Side-chain changes in a nanobody against a DUF1508 protein

The site on this target, a DUF1508 domain-containing protein from Bordetella hinzii, poses a problem of mixed chemistry. Its strands and loops place acidic and basic side chains among small polar residues and patches of hydrocarbon. A binder has to cover the greasy parts while finding partners for the polar groups it shields from water.

Target sequence: MPASTAVIPDRQESIMASWFELRRDGSGRYHFVLKDRHGETILTSNAYPSAAAAQAGIAAVQAHCTDGTCYLKEATGDGRCYFTLLQSDGKPIASSEVYGNEAARALAIQSLKDSGTTQDIRPAPAPAAARQTAVAMPAAAV

The starting design, a 113-residue nanobody: QVQLQESGGGLVQAGGSLRLSCAASGNPDRIREMGWYRQAPGKEREFVAAIFWSGRTFYADSVKGRFTISRDNAKNTVYLQMNSLKPEDTAVYYCASFLGHYWGQGTQVTVSS

Here is the predicted structure of the unmutated complex.
Amino acid sequence: MPASTAVIPDRQESIMASWFELRRDGSGRYHFVLKDRHGETILTSNAYPSAAAAQAGIAAVQAHCTDGTCYLKEATGDGRCYFTLLQSDGKPIASSEVYGNEAARALAIQSLKDSGTTQDIRPAPAPAAARQTAVAMPAAAV
Amino acid sequence: QVQLQESGGGLVQAGGSLRLSCAASGNPDRIREMGWYRQAPGKEREFVAAIFWSGRTFYADSVKGRFTISRDNAKNTVYLQMNSLKPEDTAVYYCASFLGHYWGQGTQVTVSS
Repeated sequence: MPASTAVIPDRQESIMASWFELRRDGSGRYHFVLKDRHGETILTSNAYPSAAAAQAGIAAVQAHCTDGTCYLKEATGDGRCYFTLLQSDGKPIASSEVYGNEAARALAIQSLKDSGTTQDIRPAPAPAAARQTAVAMPAAAV
Repeated sequence: QVQLQESGGGLVQAGGSLRLSCAASGNPDRIREMGWYRQAPGKEREFVAAIFWSGRTFYADSVKGRFTISRDNAKNTVYLQMNSLKPEDTAVYYCASFLGHYWGQGTQVTVSS
């Protein structure tokens, strides 16, 4: 019997396909990324000292991503474009990927307004060889 | 991908001033805002100040009005001017970039009473 249960999801259902991944790095710090439906990273968060702080950061993205005044448009050291999403009090939450021009950044901002409210929060898969180390200095976040 | 080198730490009397510097090199995609964290003995690392390429600044409440962060974009170097120092400012000061994902090895600041 062919495995007809392997139905490819319809792309039209993917408005809710973006997700947050909560991660712990090798130094024991926490952060999250926001992924689009293709698995490409949209945002990388602050480095946080705890999972609870990272979860609060996810909630801050969900609450602020639809507000255009929360977007700080910036450049890298070589002048390419990115943005930082801010809380209403001006504290940074997360930075975007780097874009080659302002138009690509503008499209990415518009896409984030659509996708950043997702309630889909996943733990990142822990690689079998990865070691969590408690000896690493935790990063202090704002 | 990003290397950060601090300098300018030392011993200073309470009420004095000190200026820290940090030079960044490496992947320009990851040299974003630059800033400072500090860690006192037995305490967690805490945020101090940050500055974006545009010159926009952010300060922890505990240092606001006493510390000034500035940046030379041509050199990828950030400076922290620390005035009116208190014994409570004694810590290892770490330069950081990309929302705290990269930091240097630290420079000791000791404020004697």

Nothing here is measured in a lab: the structures are computed, and each effect is judged from a model's assessment of the interface. Numbering runs sequentially along each chain and follows no antibody scheme.

All three of the nanobody's binding loops meet the target in the starting model. CDR1 lies near the target's Asp78, Arg80 and Tyr82, CDR2 covers its Leu72, Glu74 and Thr76, and CDR3 runs along the stretch from its Thr44 to Ala47. Each mutant is made from the best design so far and compared with it, beginning with the starting design.

Mutant 1. F98N and H101K, both in CDR3, bring a large predicted loss. Before the changes, the binder's Phe98 rests on the target's Thr44, while His101 lies against the target's His31 and Thr44 and hydrogen bonds to the backbone of its Ser45. The mutant cannot be placed with confidence, so its own contacts are unknown. Swapping two rings for a small amide and a flexible cation may remove useful packing, but the effects cannot be separated. Neither change is kept.

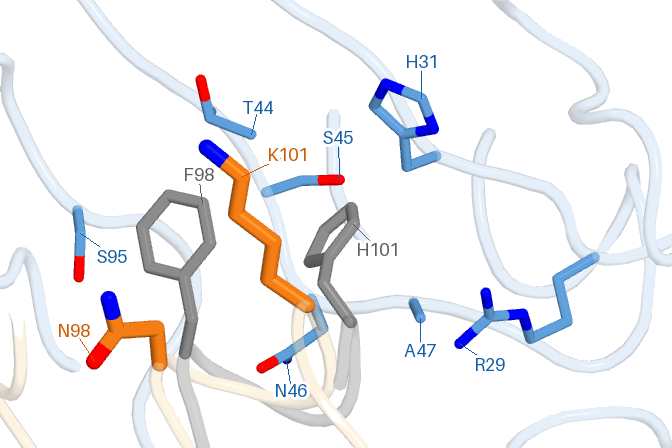
F98N and H101K, laid onto the earlier pose near the target's Arg29, His31, Thr44 and Ser45, with old side chains gray, new ones orange and target residues blue. The close-ups each come from a single predicted structure, whose polar contacts are dashed; the text counts only contacts that most of the models share.

Mutant 2. With Y102L, in CDR3, predicted affinity falls. Neither tyrosine nor leucine holds a lasting contact with the target here. Elsewhere, the binder's Phe58 picks up the target's Leu86, but Pro28 loses the target's Asp78 and Asp29 loses its Val98. The effect seems indirect, perhaps because the tyrosine helps position the loops, and it stays.

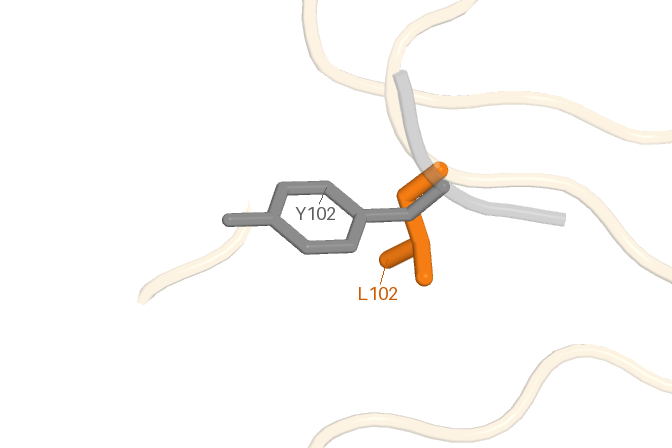
Y102L, with no target residue near enough to be drawn.

Mutant 3. R30S in CDR1 is paired with L99Y in CDR3, and the mutant is predicted to bind far more weakly. The binder's Arg30 only grazes the target's Glu97. Leu99 is much more involved, nestling against the target's Asn46, Ala94 and Ser95 and forming a backbone-to-backbone hydrogen bond with its Ala47. No reliable pose emerges after the changes. A poor fit of tyrosine in the leucine's place is a plausible cause, though this pair cannot establish it. Both changes are dropped.

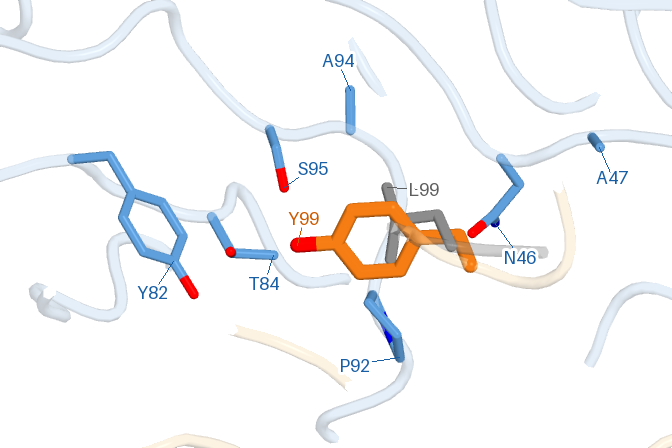
L99Y, laid onto the earlier pose among the target's Asn46, Ala47, Pro92, Ala94 and Ser95.

Mutant 4. R32K, in CDR1, gives a predicted loss. The binder's arginine lies against the target's Tyr82 and hydrogen bonds to the backbone of its Ser96, whereas the lysine version has no dependable placement. Both residues are positive, so charge alone is apparently not enough. Arginine's flat guanidinium group can rest on an aromatic ring while donating hydrogen bonds, which lysine's amine imitates poorly. Arg32 remains.

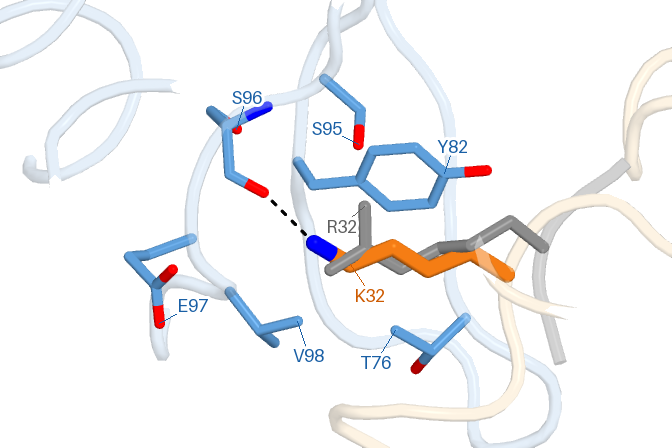
R32K beside the target's Tyr82, Ser95 and Ser96.

Mutant 5. Predicted affinity falls sharply with R32I in CDR1 and R56Y in CDR2. The binder's Arg56 originally leans on the target's Leu72, and Arg32 has its contacts with the target's Tyr82 and Ser96. The model cannot settle on a complex for this mutant. Isoleucine has no side-chain donor for the Ser96 backbone, which fits the idea that position 32 needs arginine's reach and polar tip. The tyrosine's share of the loss is unknown, and both arginines stay.

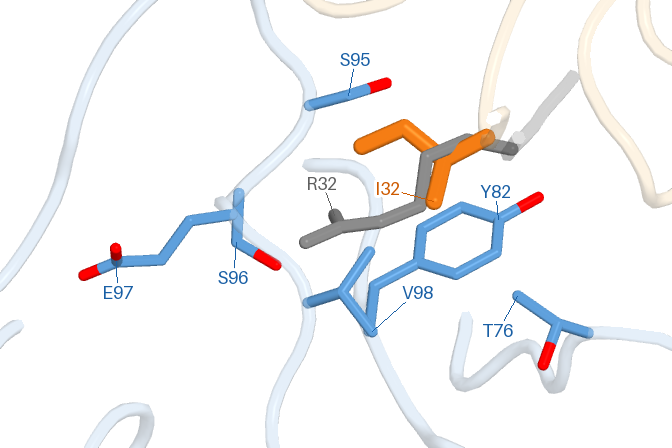
R32I near the target's Tyr82, Ser95 and Ser96.

Mutant 6. F52I, in CDR2, produces a large predicted loss on its own. The binder's Phe52 spreads across the target's Leu72, Glu74 and Thr84, and with isoleucine the pose becomes uncertain. Since both side chains are hydrophobic, shape is the likelier explanation. A flat ring can cover neighbouring side chains on a sheet in a way that a shorter, branched group may not. The phenylalanine is retained.

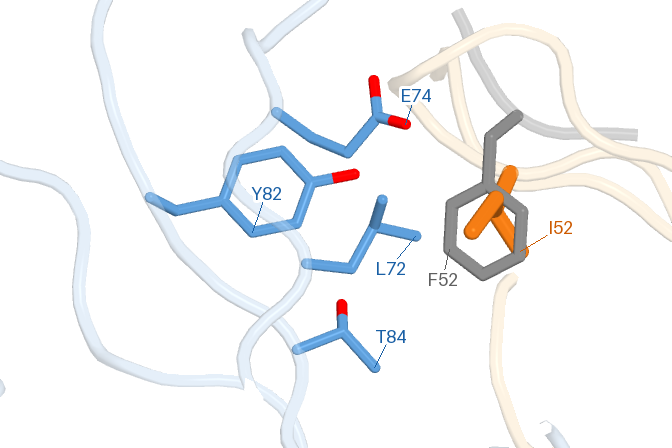
F52I, laid onto the earlier pose over the target's Leu72, Glu74, Tyr82 and Thr84.

Mutant 7. The CDR3 change G100W is predicted to bind more weakly. The binder's Gly100 hydrogen bonds through its backbone to the target's Arg29, and tryptophan preserves that bond. However, the nanobody shifts on the target, and its Pro28 loses touch with the target's Asp78. The bulky side chain seems to be accommodated by moving the whole binder, with no new contact of its own in return. Glycine stays.

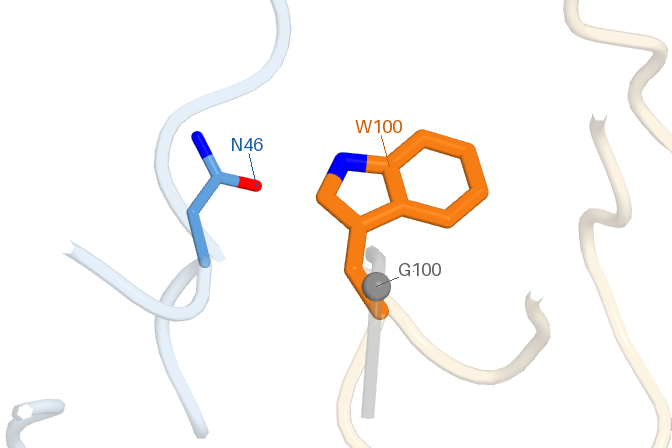
G100W next to the target's Asn46.

Mutant 8. Combining L99G and H101S in CDR3 makes predicted affinity fall steeply. Glycine removes the side chain that meets the target's Asn46, Ala94 and Ser95, and serine removes the ring that meets its His31 and Thr44. No trustworthy pose is found. The loop probably loses both contact surface and, through the glycine, some stiffness, but neither change can be blamed individually. The pair is discarded.

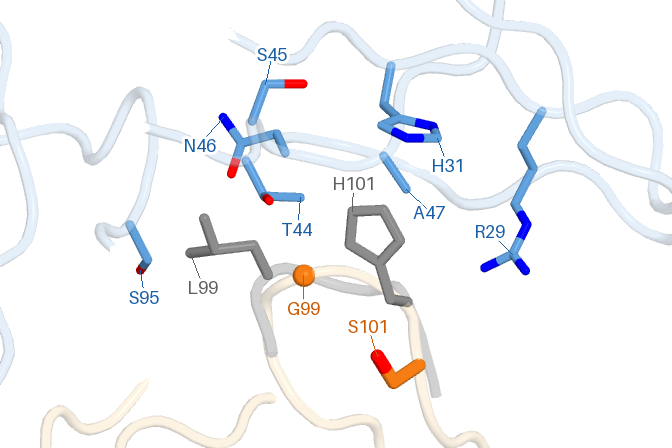
L99G and H101S, laid onto the earlier pose by the target's His31, Thr44, Ser45, Asn46 and Ser95.

Mutant 9. F52W and R56K, both in CDR2, lead to a large predicted loss. The original residues share the target's Leu72, with Phe52 also covering its Glu74 and Thr84, and the mutant's position is unresolved. These changes look conservative, since one keeps an aromatic ring and the other a positive charge. Tryptophan may be too wide for the space, or lysine may replace arginine poorly, or both. Neither is carried forward.

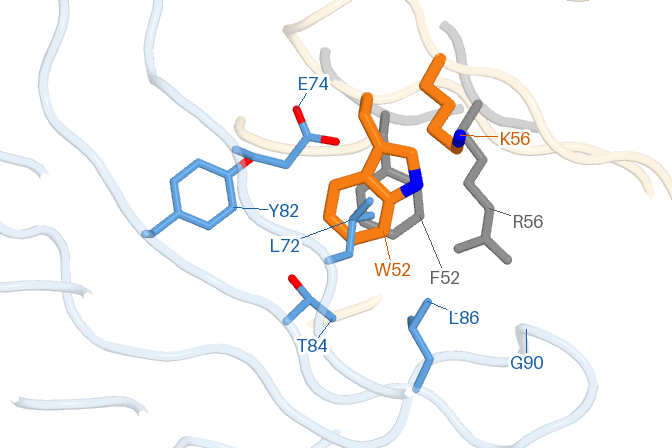
F52W and R56K near the target's Leu72, Glu74, Thr84 and Leu86.

Mutant 10. With D29W in CDR1 and L99M in CDR3, the nanobody is predicted to bind much more weakly. The binder's Asp29 forms a salt bridge with the target's Arg80 and touches its Val98, although it also sits near the like-charged Asp78. Tryptophan would remove that repulsion but also the salt bridge, while methionine replaces the compact branch of Leu99 with a more flexible chain. With no credible pose to inspect, either could be responsible. The starting design is still the best design so far.

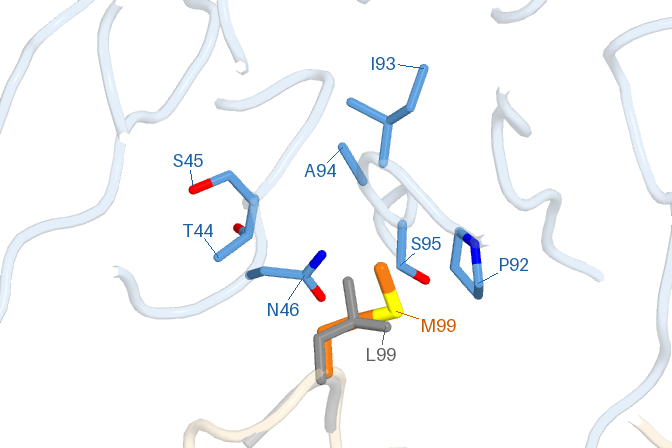
L99M among the target's Asn46, Pro92, Ala94 and Ser95.

Mutant 11. R30S in CDR1 together with F58L in CDR2 gives a predicted gain. The binder's position 30 goes from brushing the target's Glu97 to having no persistent contact. Position 58 trades Phe58's contact with Val142, at the end of the target chain, for Leu58's contact with the target's Pro92. Nearby, the binder's Arg56 gains a salt bridge with the target's Glu74 and a hydrogen bond to the backbone of its Lys73. Leucine suits the hydrocarbon ring of proline and may let CDR2 settle better, though the credit belongs to the pair. The result also shows that Ser30 can be tolerated, strengthening the suspicion against L99Y in mutant 3. Both changes are kept, and this becomes the best design so far.

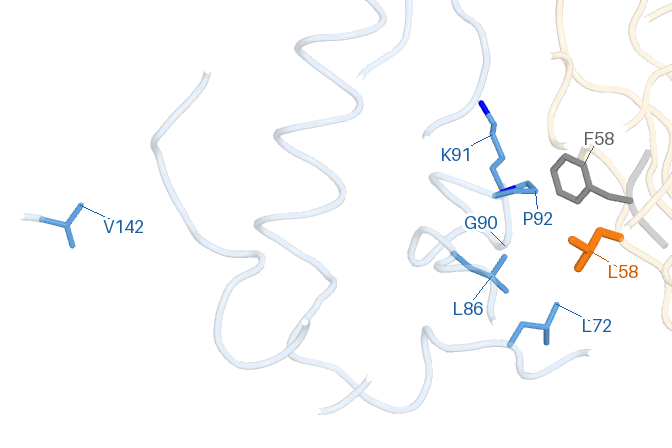
F58L with the target's Leu72, Leu86, Pro92 and Val142.

Mutant 12. L99V, in CDR3, causes a large predicted loss. In the best design so far, the binder's Leu99 touches the target's Pro92 as well as its Asn46, Ala94 and Ser95, and retains the backbone bond to its Ala47. Valine leaves the complex without a convincing pose. It is shorter and branches next to the backbone, so it may fail to fill the space. This single change supports a need for leucine's particular shape, consistent with the losses in the pairs containing tyrosine, glycine and methionine. Leu99 stays.

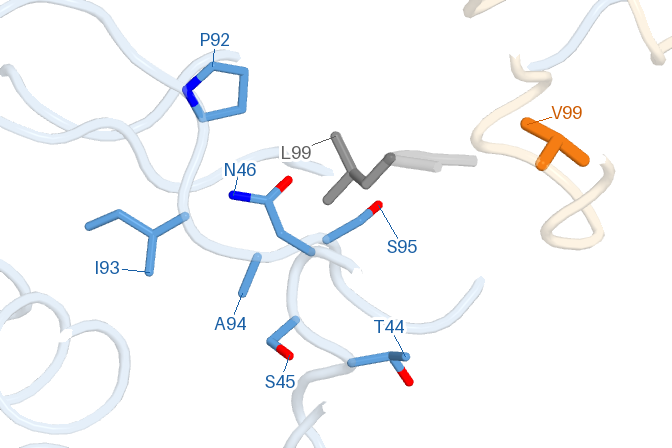
L99V, laid onto the earlier pose among the target's Asn46, Pro92, Ala94 and Ser95.

Mutant 13. Predicted affinity falls a long way with F98M and G100R in CDR3. The binder's Phe98 now rests against the target's Thr44 and Ser95, and Gly100 makes only glancing contact with its Ala47. The mutant cannot be positioned reliably. Losing the ring may cost packing, and arginine, like tryptophan before it, may disturb a loop that prefers glycine. Their contributions are not separable, and both are dropped.

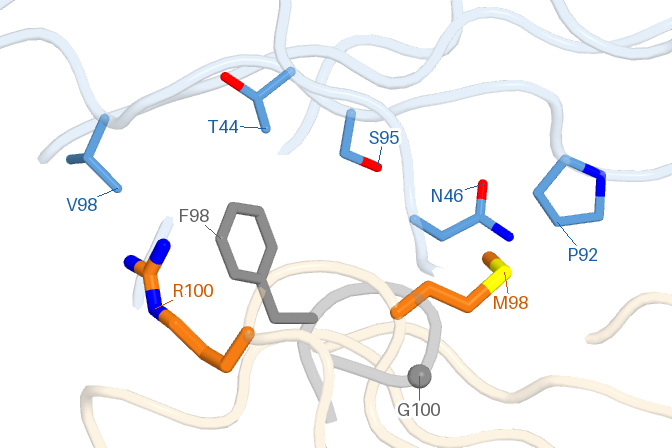
F98M and G100R near the target's Thr44, Asn46, Pro92 and Ser95.

Mutant 14. The neighbouring CDR2 changes F52L and W53Y bring a large predicted loss. Beforehand, the binder's Phe52 covers the target's Leu72 and Glu74, and Trp53 lies against its Gly77. Afterwards, the binding arrangement is uncertain. Both replacements are smaller and could leave this surface less well covered, but the pair does not reveal which matters. Neither is kept.

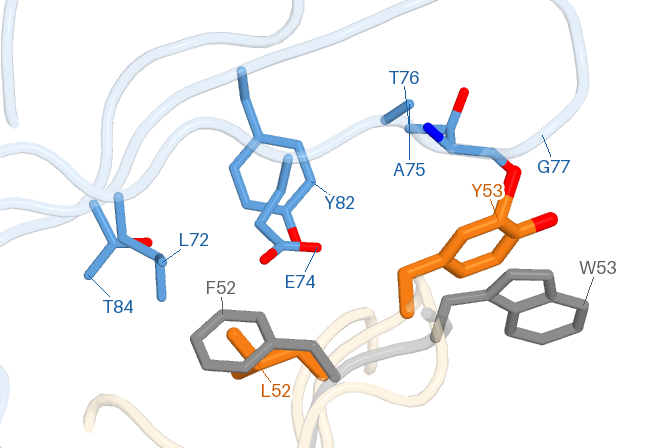
F52L and W53Y by the target's Leu72, Glu74, Thr76 and Gly77.

Mutant 15. E33Q at the end of CDR1, with F98Y in CDR3, is predicted to bind far more weakly. The binder's Glu33 hardly reaches the target's Tyr82, while Phe98 sits on its Thr44 and Ser95. These small alterations, removing a charge and adding a hydroxyl, leave no well-defined pose. The hydroxyl might be crowded or lack a partner, but the known contacts do not explain so large an effect. Both changes are set aside.

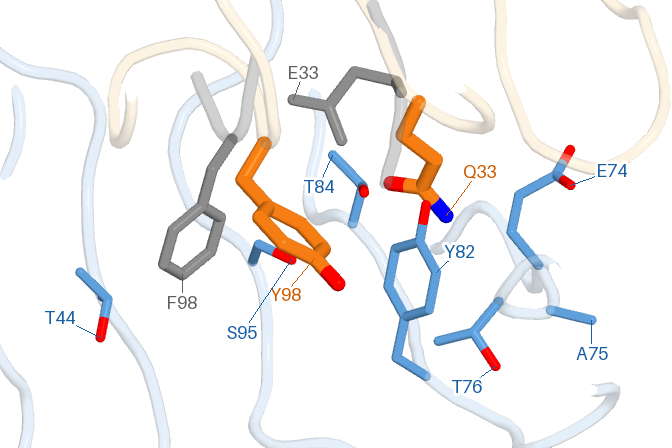
E33Q and F98Y, laid onto the earlier pose near the target's Thr44, Tyr82, Thr84 and Ser95.

Mutant 16. F52L alone, in CDR2, makes predicted affinity fall sharply. The ring that covers the target's Leu72 and Glu74 is gone, and again the model finds no firm placement. This change is therefore enough to account for the loss in mutant 14, leaving W53Y unjudged. Together with isoleucine and the tryptophan-containing pair, it suggests that the site prefers a flat ring of phenylalanine's size. Phe52 remains.

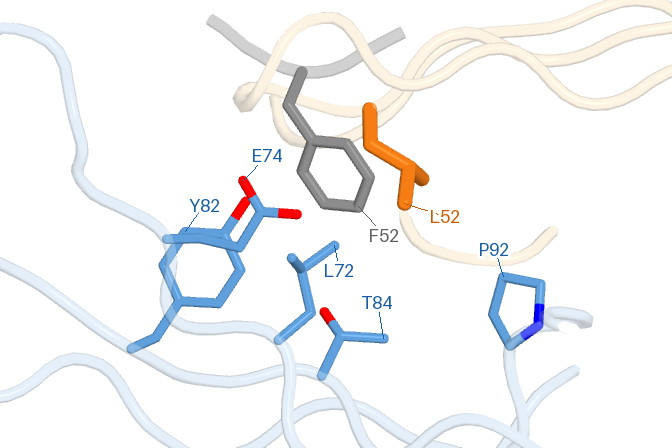
F52L over the target's Leu72, Glu74, Tyr82 and Thr84.

Mutant 17. With T57A, in CDR2, predicted affinity rises. Neither threonine nor alanine maintains contact with the target, and the neighbouring Arg56 actually loses its hydrogen bond to the backbone of the target's Lys73. The contacts do not explain the gain, although a smaller residue might subtly alter how the loop sits. The change is kept.

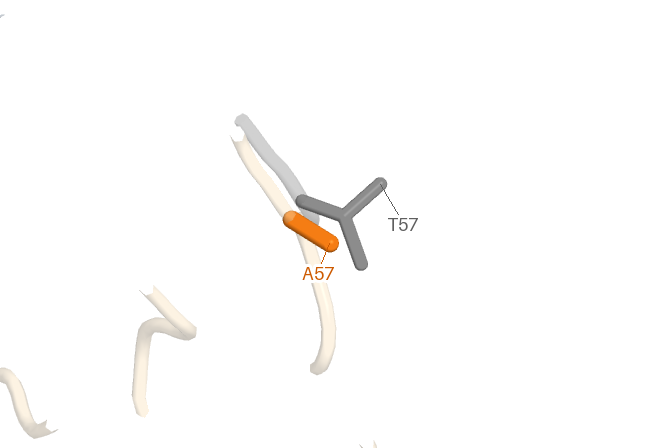
T57A, which has no target residue close enough to be drawn.

Mutant 17 is the best design overall. It carries R30S, T57A and F58L, has a confidently modelled interface, and represents a large predicted gain over the starting design.

Final sequence: QVQLQESGGGLVQAGGSLRLSCAASGNPDSIREMGWYRQAPGKEREFVAAIFWSGRALYADSVKGRFTISRDNAKNTVYLQMNSLKPEDTAVYYCASFLGHYWGQGTQVTVSS

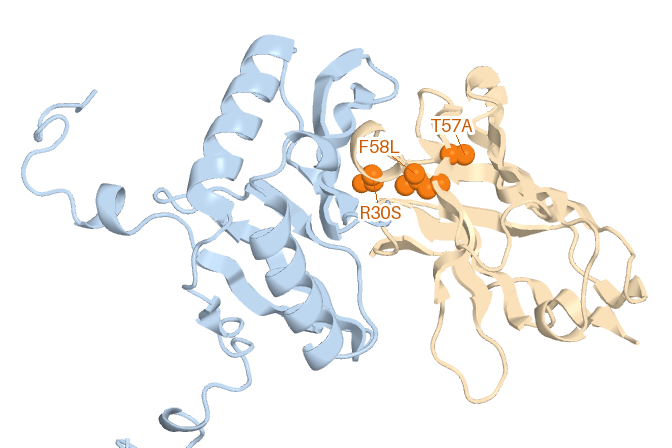
The final complex, with the target pale blue, the binder pale orange and the side chains that differ from the start shown as orange spheres.

For this target, the predictions favor a closely fitted core. The clearest evidence, from single changes, supports phenylalanine at binder position 52 over the target's Leu72 and Glu74, and leucine at 99 against its Asn46, Pro92, Ala94 and Ser95, with the backbone bonded to its Ala47. Arginine is preferred at 32, where in the final model it lies on the target's Tyr82 and hydrogen bonds to its Ser95 and Ser96. Glycine is preferred at 100, whose backbone bonds to the target's Arg29.

Around that core, the final model pairs charges, the binder's Asp29 with the target's Arg80 and its Arg56 with the target's Glu74, which also hydrogen bonds to the binder's Ser54. The rings of the binder's Trp53, Phe98 and His101 cover the target's Thr76 and Gly77, Thr44, and His31 respectively. Keeping these residues is reasonable, although none is changed alone.

The predicted gains come from smaller side chains at the margins: alanine at 57, and leucine at 58 against the target's Pro92 together with serine at 30. The predictions argue against bulk at 100, against leucine in place of Tyr102 despite its lack of steady contact, and above all against assuming that a residue of similar hydrophobicity or charge can stand in at 32, 52 or 99.